Fitting an antibody to a GIY-YIG nuclease family protein

How does an antibody hold a surface where greasy side chains sit among charged and polar ones? Our target, a GIY-YIG nuclease family protein from Bacteroidota, poses that problem where a helix meets neighbouring strands. Burying hydrocarbon pays, but burying a polar group without a partner costs.

The target sequence: MNSPLPYCVYILFSEKDYLLYIGFTANLKKRIETHNAGGNKSTAYRRPLQLIFCEYYIFEQDARKREKYFKTTMGKKAIKLMLAGTLEKLGYKSFQTIKLSILHEDE

The starting binder, an antibody Fv: VH: EVQLVESGGGLVQPGGSLRLSCAASGFSIRRYAIHWVRQAPGKGLEWVARISLSEGTTRYADSVKGRFTISADTSKNTAYLQMNSLRAEDTAVYYCARDGPSITLVPTGFEYWGQGTLVTVSS VL: DIQMTQSPSSLSASVGDRVTITCRASQDIKRFLFDALAWYQQKPGKAPKLLIYWASSLQSGVPSRFSGSGSGTDFTLTISSLQPEDFATYYCQQSGSGPYTFGQGTKVEIK

In silico complex, binder last:
Amino acid sequence: MNSPLPYCVYILFSEKDYLLYIGFTANLKKRIETHNAGGNKSTAYRRPLQLIFCEYYIFEQDARKREKYFKTTMGKKAIKLMLAGTLEKLGYKSFQTIKLSILHEDE
Amino acid sequence: EVQLVESGGGLVQPGGSLRLSCAASGFSIRRYAIHWVRQAPGKGLEWVARISLSEGTTRYADSVKGRFTISADTSKNTAYLQMNSLRAEDTAVYYCARDGPSITLVPTGFEYWGQGTLVTVSS
Amino acid sequence: DIQMTQSPSSLSASVGDRVTITCRASQDIKRFLFDALAWYQQKPGKAPKLLIYWASSLQSGVPSRFSGSGSGTDFTLTISSLQPEDFATYYCQQSGSGPYTFGQGTKVEIK
Repeated sequence: MNSPLPYCVYILFSEKDYLLYIGFTANLKKRIETHNAGGNKSTAYRRPLQLIFCEYYIFEQDARKREKYFKTTMGKKAIKLMLAGTLEKLGYKSFQTIKLSILHEDE
Repeated sequence: EVQLVESGGGLVQPGGSLRLSCAASGFSIRRYAIHWVRQAPGKGLEWVARISLSEGTTRYADSVKGRFTISADTSKNTAYLQMNSLRAEDTAVYYCARDGPSITLVPTGFEYWGQGTLVTVSS
Repeated sequence: DIQMTQSPSSLSASVGDRVTITCRASQDIKRFLFDALAWYQQKPGKAPKLLIYWASSLQSGVPSRFSGSGSGTDFTLTISSLQPEDFATYYCQQSGSGPYTFGQGTKVEIK
């Protein structure tokens, strides 16, 4: 059993730029291998990366809706609250920087 | 470029002490764990110790617990291994190594190693 | 502590041969999505070089003739077509539980 449920929304932290990446996948293991090997153009130059959050859904539509939510202003606030301890331990300079980073990843 | 350079090895008598240094460049030891791994002449690799400043933890192999202390000086970006109560079986080449990126909390192994420094414990 | 047992301790093979080295962990080392298992190559007088991580992921710059397989407690390193530069000692290492441990090594000799 490599996955609890079929669809995953995940968050990576970049050790290079101290910013986040929000993603969706039907195969987290393979997606993480690809990110780590530099096979994702959005994250290749942002390595090393650290997986800091994931959640799983039965239906693809619910997972994609959740990914879209995390990329909104309210979603960024939720991430800040959910991961406050993690973000502090990783050494983020401010929550303002995190908000700006999340918005740019929507593009 | 990531580099690790060990220093401080040498000849020491049983019961003596020695401090090894691992000077890091190309990354911050505040963000990456440093490990010590040793290899006795003609023998295999043995993990010795780990320090992670980001986690605030140290770990030791049972064979060195109570005798060895791993530490770090962030102003010099350098890790240290203080070796006390040395025994003949501590004779080895000592390598320092950095963990690879931890994208899922599962270590990827040691991508970067120093050249090693020889410690000889004999009377 | 998790003990790692490699087999064989040594082997001799010809250039072009397929070589297989096994490694067994005394306990399951699967963690979350990945097995915490790495393979290293070490040549005399040199530091070890990482070949494979997460049991089956090829490290950057490592030739594709190297591959890793297995899960849980039983792992395999394969060299599909042995080359003269592959003369070395190979180690597996677990990082699923501290203290980390290495296998005893497998010396590969080229005939």

Numbering runs sequentially along each chain. Nothing here is measured; all structures and binding effects are computational predictions. Binder residues are labelled heavy or light, and each variant is compared with the parent, the best design so far.

We begin with leucine in place of heavy Ile103 and tyrosine in place of light Phe34. According to the prediction, this variant binds far worse than the parent. Ile103 lies against the target's Leu12, Ile32, Asn36, Leu49 and Gln50, with a backbone hydrogen bond to Leu51, while Phe34 covers Lys29, Ile32 and Glu33. The variant cannot be placed reliably, so perhaps shifted branching or an added hydroxyl spoils a close fit.

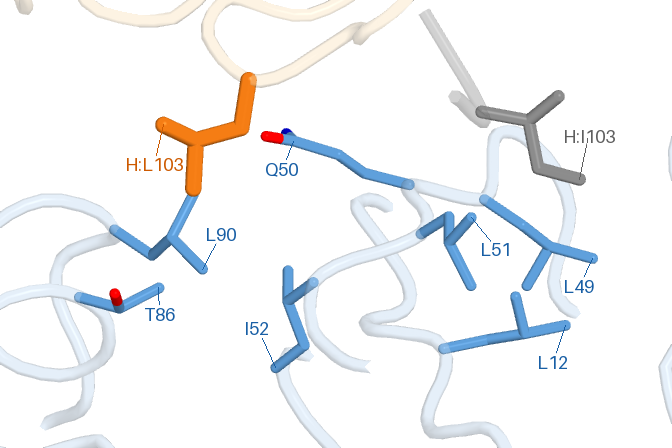
Leucine in place of heavy Ile103 near target Leu12, Leu49, Gln50 and Leu51, with old side chains gray, new ones orange and target residues blue. Each close-up shows one of several predicted models, with close polar atoms joined by dashes; the description keeps to bonds found in a majority of the models.

Next, tyrosine in place of heavy Arg31 and arginine in place of light Trp54 sharply decrease predicted affinity. Arg31 forms a salt bridge with the target's Glu15, and Trp54 rests on Ile32, Glu33 and Asn36. No dependable pose emerges, and losing either the charge pair or the broad ring could be responsible.

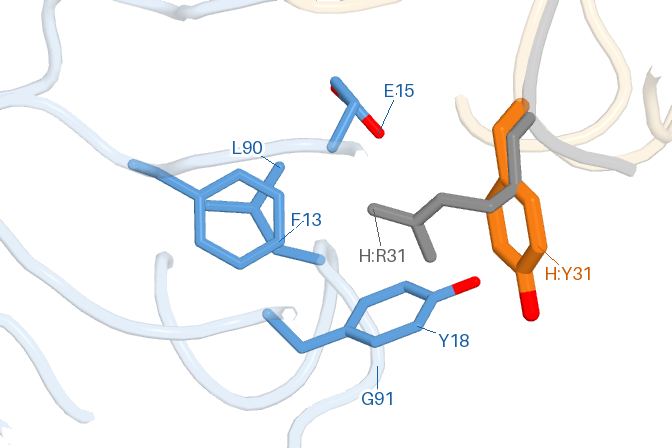
Tyrosine in place of heavy Arg31, with target Glu15 and Tyr18.

When we introduce glutamate in place of heavy Arg31 and tryptophan in place of light Ser57, modelled binding declines steeply. The new arrangement is uncertain, but glutamate would bring like charge toward the target's Glu15, and tryptophan adds bulk where serine only grazes Glu33.

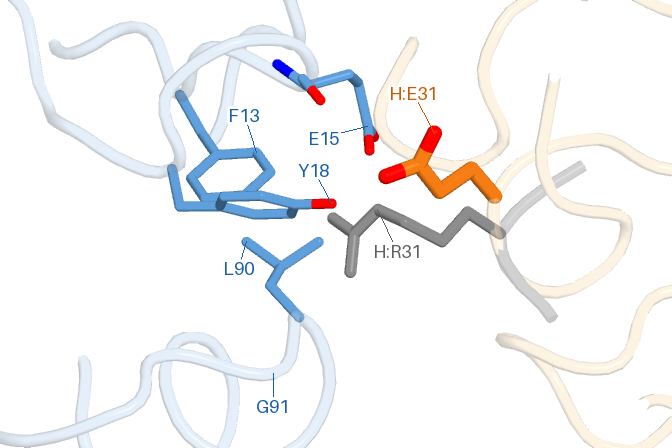
Glutamate in place of heavy Arg31, with target Glu15 and Tyr18.

Now take leucine in place of heavy Ser102, serine in place of heavy Thr108 and phenylalanine in place of light Leu33. The computed result is much weaker binding. Ser102 only brushes the target's Leu49 and Gln50, and Thr108 its Asn36, whereas Leu33 packs against Leu28. Crowding by either larger side chain is plausible, though there is no trustworthy pose to check.

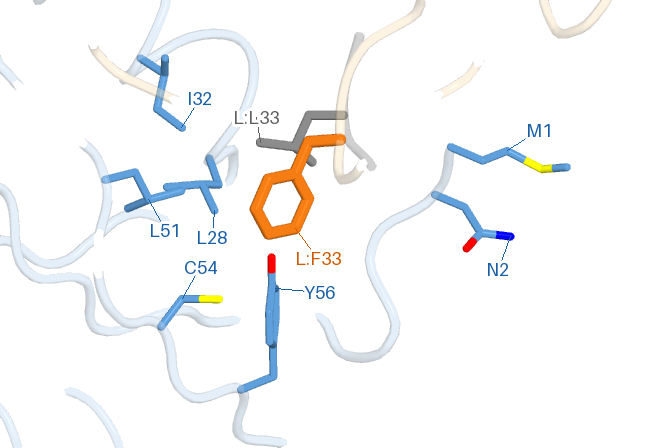
Phenylalanine in place of light Leu33, with target Leu28, Ile32 and Leu51.

With arginine in place of heavy Tyr32 and histidine in place of light Phe34, the variant is predicted to bind far worse. Tyr32 just reaches the target's Glu15 and Pro48, and Phe34 lies along the helix. The variant finds no convincing position. Both replacements for Phe34 add polarity, which may suit Ile32 poorly, but neither comes alone.

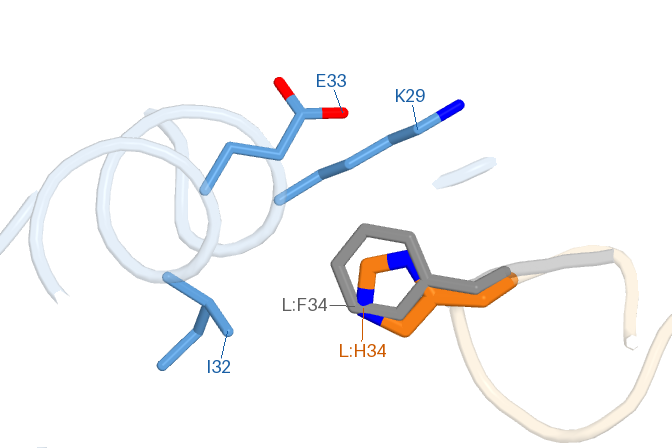
Histidine in place of light Phe34, with target Lys29, Ile32 and Glu33.

Three heavy-chain substitutions, tryptophan in place of Tyr32, asparagine in place of Ser54 and proline in place of Ser102, leave predicted affinity about the same. Trp32 makes no lasting contact, Asn54 skims the target's Lys89 as serine does, and Pro102 grazes Glu15 and Gln50. Heavy Arg31 gains packing on Leu90, while heavy Ile103 and light Trp54 lose some of theirs, so the effects may cancel.

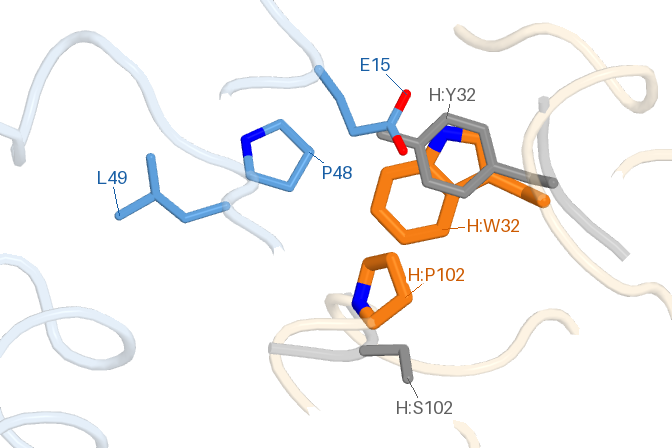
Proline in place of heavy Ser102 and tryptophan in place of heavy Tyr32, with target Glu15, Pro48 and Leu49.

When glutamine goes in place of heavy Leu105, methionine in place of light Leu33 and serine in place of light Trp54, computed binding falls heavily, leaving no reliable pose. Leu105 hardly meets the target's Gln50, so the likelier costs are at Leu28 and along the helix, where serine cannot cover what tryptophan does.

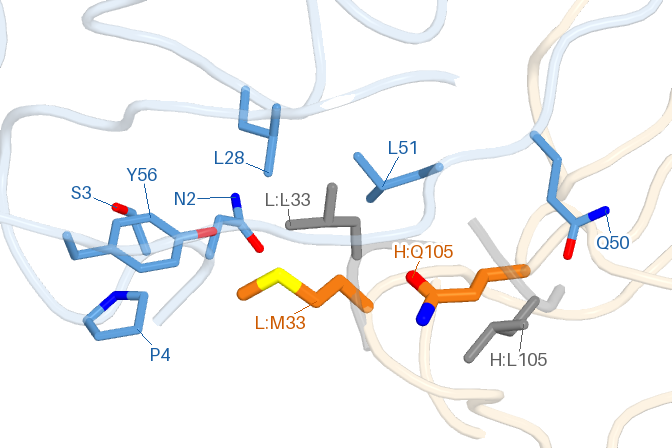
Methionine in place of light Leu33 and glutamine in place of heavy Leu105, with target Leu28, Gln50 and Leu51.

For valine in place of heavy Thr104 and tryptophan in place of light Phe32, we compute tighter binding, and this variant becomes the parent. Valine swaps a hydroxyl for a methyl and packs against the target's Ile32 and Leu51, which threonine scarcely reaches. Tryptophan extends phenylalanine's contact with Leu51 to Leu28, Ile32 and Cys54. Heavy Ile103 also trades Leu12 for Leu51. Both substitutions seem to bury the same greasy patch, and we cannot divide the credit.

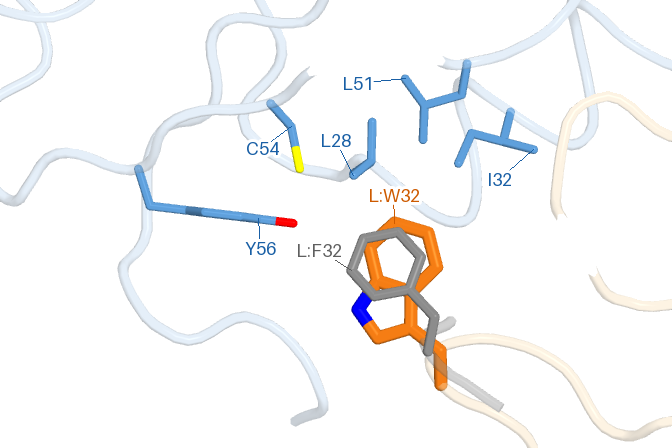
Tryptophan in place of light Phe32, with target Leu28, Ile32, Leu51 and Cys54.

Valine in place of heavy Ile103 with glutamine in place of light Lys30 is predicted to bind far worse than this parent. The binder shifts, and Val103 keeps none of isoleucine's packing or backbone hydrogen bonds. Gln30 loses lysine's faint contact with the target's Asn2, and light Trp32 comes off Ile32.

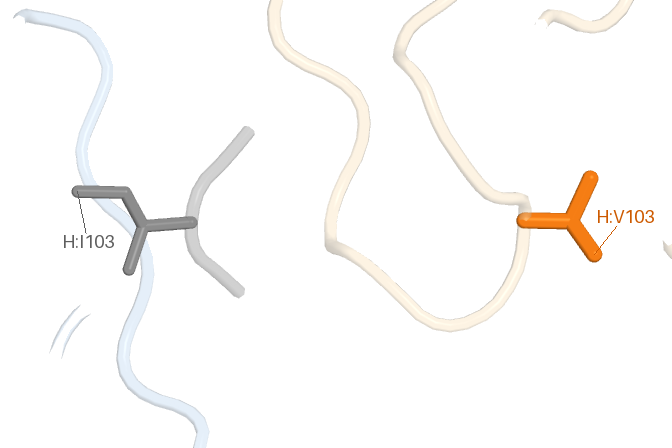
Valine in place of heavy Ile103, with no target residue near enough to draw.

Aspartate in place of light Lys30 and glycine in place of light Leu33 greatly decrease modelled affinity, and the pose becomes uncertain. Lys30 is marginal, but Leu33 now touches both Leu28 and Lys29 of the target. Glycine removes that side chain and may loosen the loop.

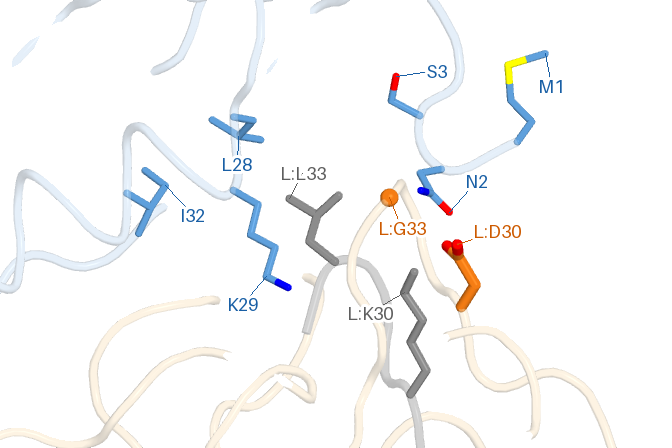
Glycine in place of light Leu33 and aspartate in place of light Lys30, with target Asn2, Leu28 and Lys29.

When we put glutamine in place of light Leu33 and serine in place of light Trp54, predicted binding drops steeply, again without a credible pose. Two hydrophobic contacts with the target's helix give way to polar groups. Every replacement for Leu33, greasy ones included, accompanies a large loss, so its shape may matter too.

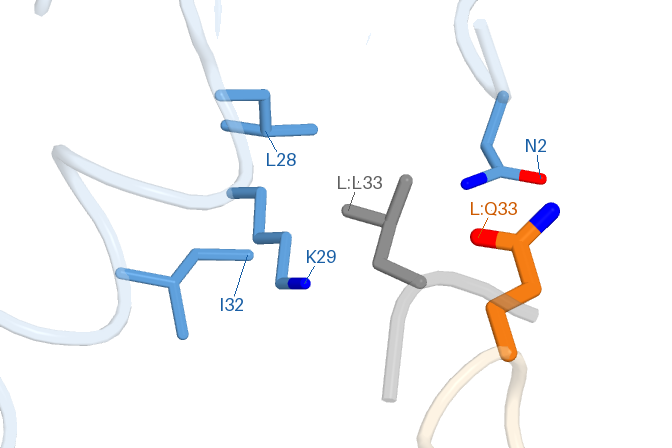
Glutamine in place of light Leu33, with target Leu28, Lys29 and Ile32.

Now consider glutamate in place of heavy Asp99, valine in place of heavy Ile103 and glutamine in place of light Lys30. Computed binding is tighter, giving us a new parent. Val103 gives up packing on the target's Leu49 and Gln50 but keeps Ile32, His35, Asn36 and Leu51. Its backbone still bonds to Asn36 and Leu51, and now to Gln50. Gln30 makes no steady contact. Only Glu99 separates this from the earlier valine variant, yet neither acid at 99 steadily touches the target. The contacts do not explain the reversal; an effect on loop shape is one possibility.

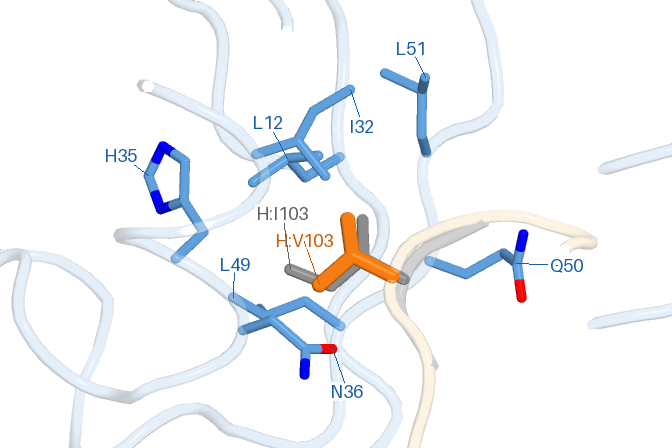
Valine in place of heavy Ile103, with target Ile32, His35, Asn36, Gln50 and Leu51.

With tryptophan in place of heavy Tyr32 and proline in place of heavy Leu105, the prediction is better binding, and both are carried forward. The larger ring packs on the target's Pro48, which tyrosine only brushes. Pro105 drops a slight contact with Gln50, while the backbone of heavy Pro101 gains a hydrogen bond to Asn36, perhaps through a stiffer loop. Trp32 makes no such contact in its earlier variant, so context seems to matter.

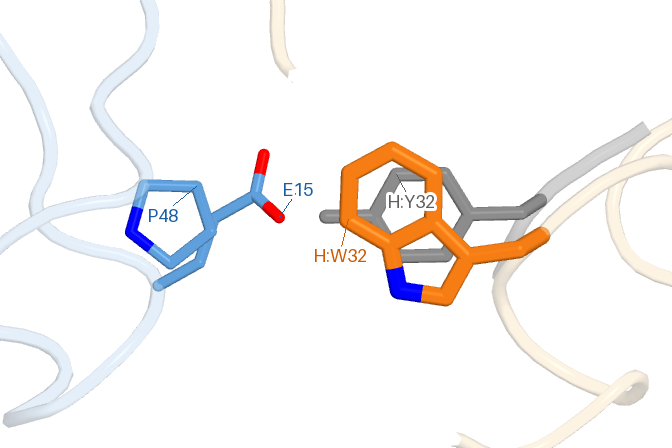
Tryptophan in place of heavy Tyr32, with target Glu15 and Pro48.

Restoring isoleucine in place of heavy Val103 and threonine in place of heavy Val104 decreases predicted affinity, so the parent stays. Isoleucine regains the target's Leu49 and Gln50, but threonine keeps only Ile32 and loses Leu51. A hydroxyl beside that greasy patch may cost more than the extra packing earns.

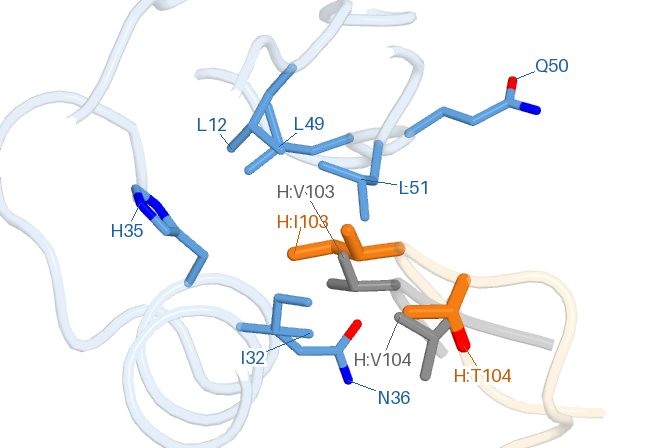
Isoleucine in place of heavy Val103 and threonine in place of heavy Val104, with target Ile32, Leu49, Gln50 and Leu51.

The best design therefore carries heavy Trp32, Glu99, Val103, Val104 and Pro105, with light Gln30 and Trp32. It is predicted to bind far better than the start, through a confidently modelled interface.

Its sequence: VH: EVQLVESGGGLVQPGGSLRLSCAASGFSIRRWAIHWVRQAPGKGLEWVARISLSEGTTRYADSVKGRFTISADTSKNTAYLQMNSLRAEDTAVYYCAREGPSVVPVPTGFEYWGQGTLVTVSS VL: DIQMTQSPSSLSASVGDRVTITCRASQDIQRWLFDALAWYQQKPGKAPKLLIYWASSLQSGVPSRFSGSGSGTDFTLTISSLQPEDFATYYCQQSGSGPYTFGQGTKVEIK

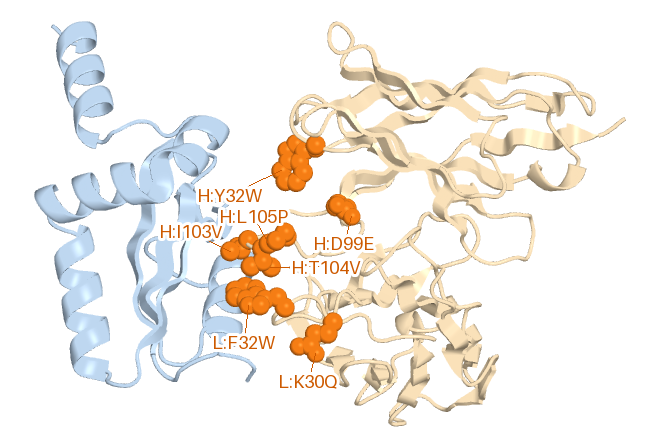
The final complex, target pale blue and binder pale orange, with side chains that differ from the start as orange spheres.

So what does this target want? The predictions favor hydrophobic cover for its Leu28, Ile32 and Leu51, from valines at heavy 103 and 104 and tryptophan at light 32, with Val103 accompanied by heavy Glu99. They favor light Leu33, Phe34 and Trp54 along the helix, and heavy Trp32 against Pro48. Polar partners complete the fit: heavy Arg31 for Glu15, light Tyr53 and the heavy-chain backbone for Asn36, and the backbone of heavy 103 for Leu51. Although the substitutions all come in groups, the predictions argue against removing that arginine, reshaping light Leu33, or putting small or polar side chains where the light chain meets the helix.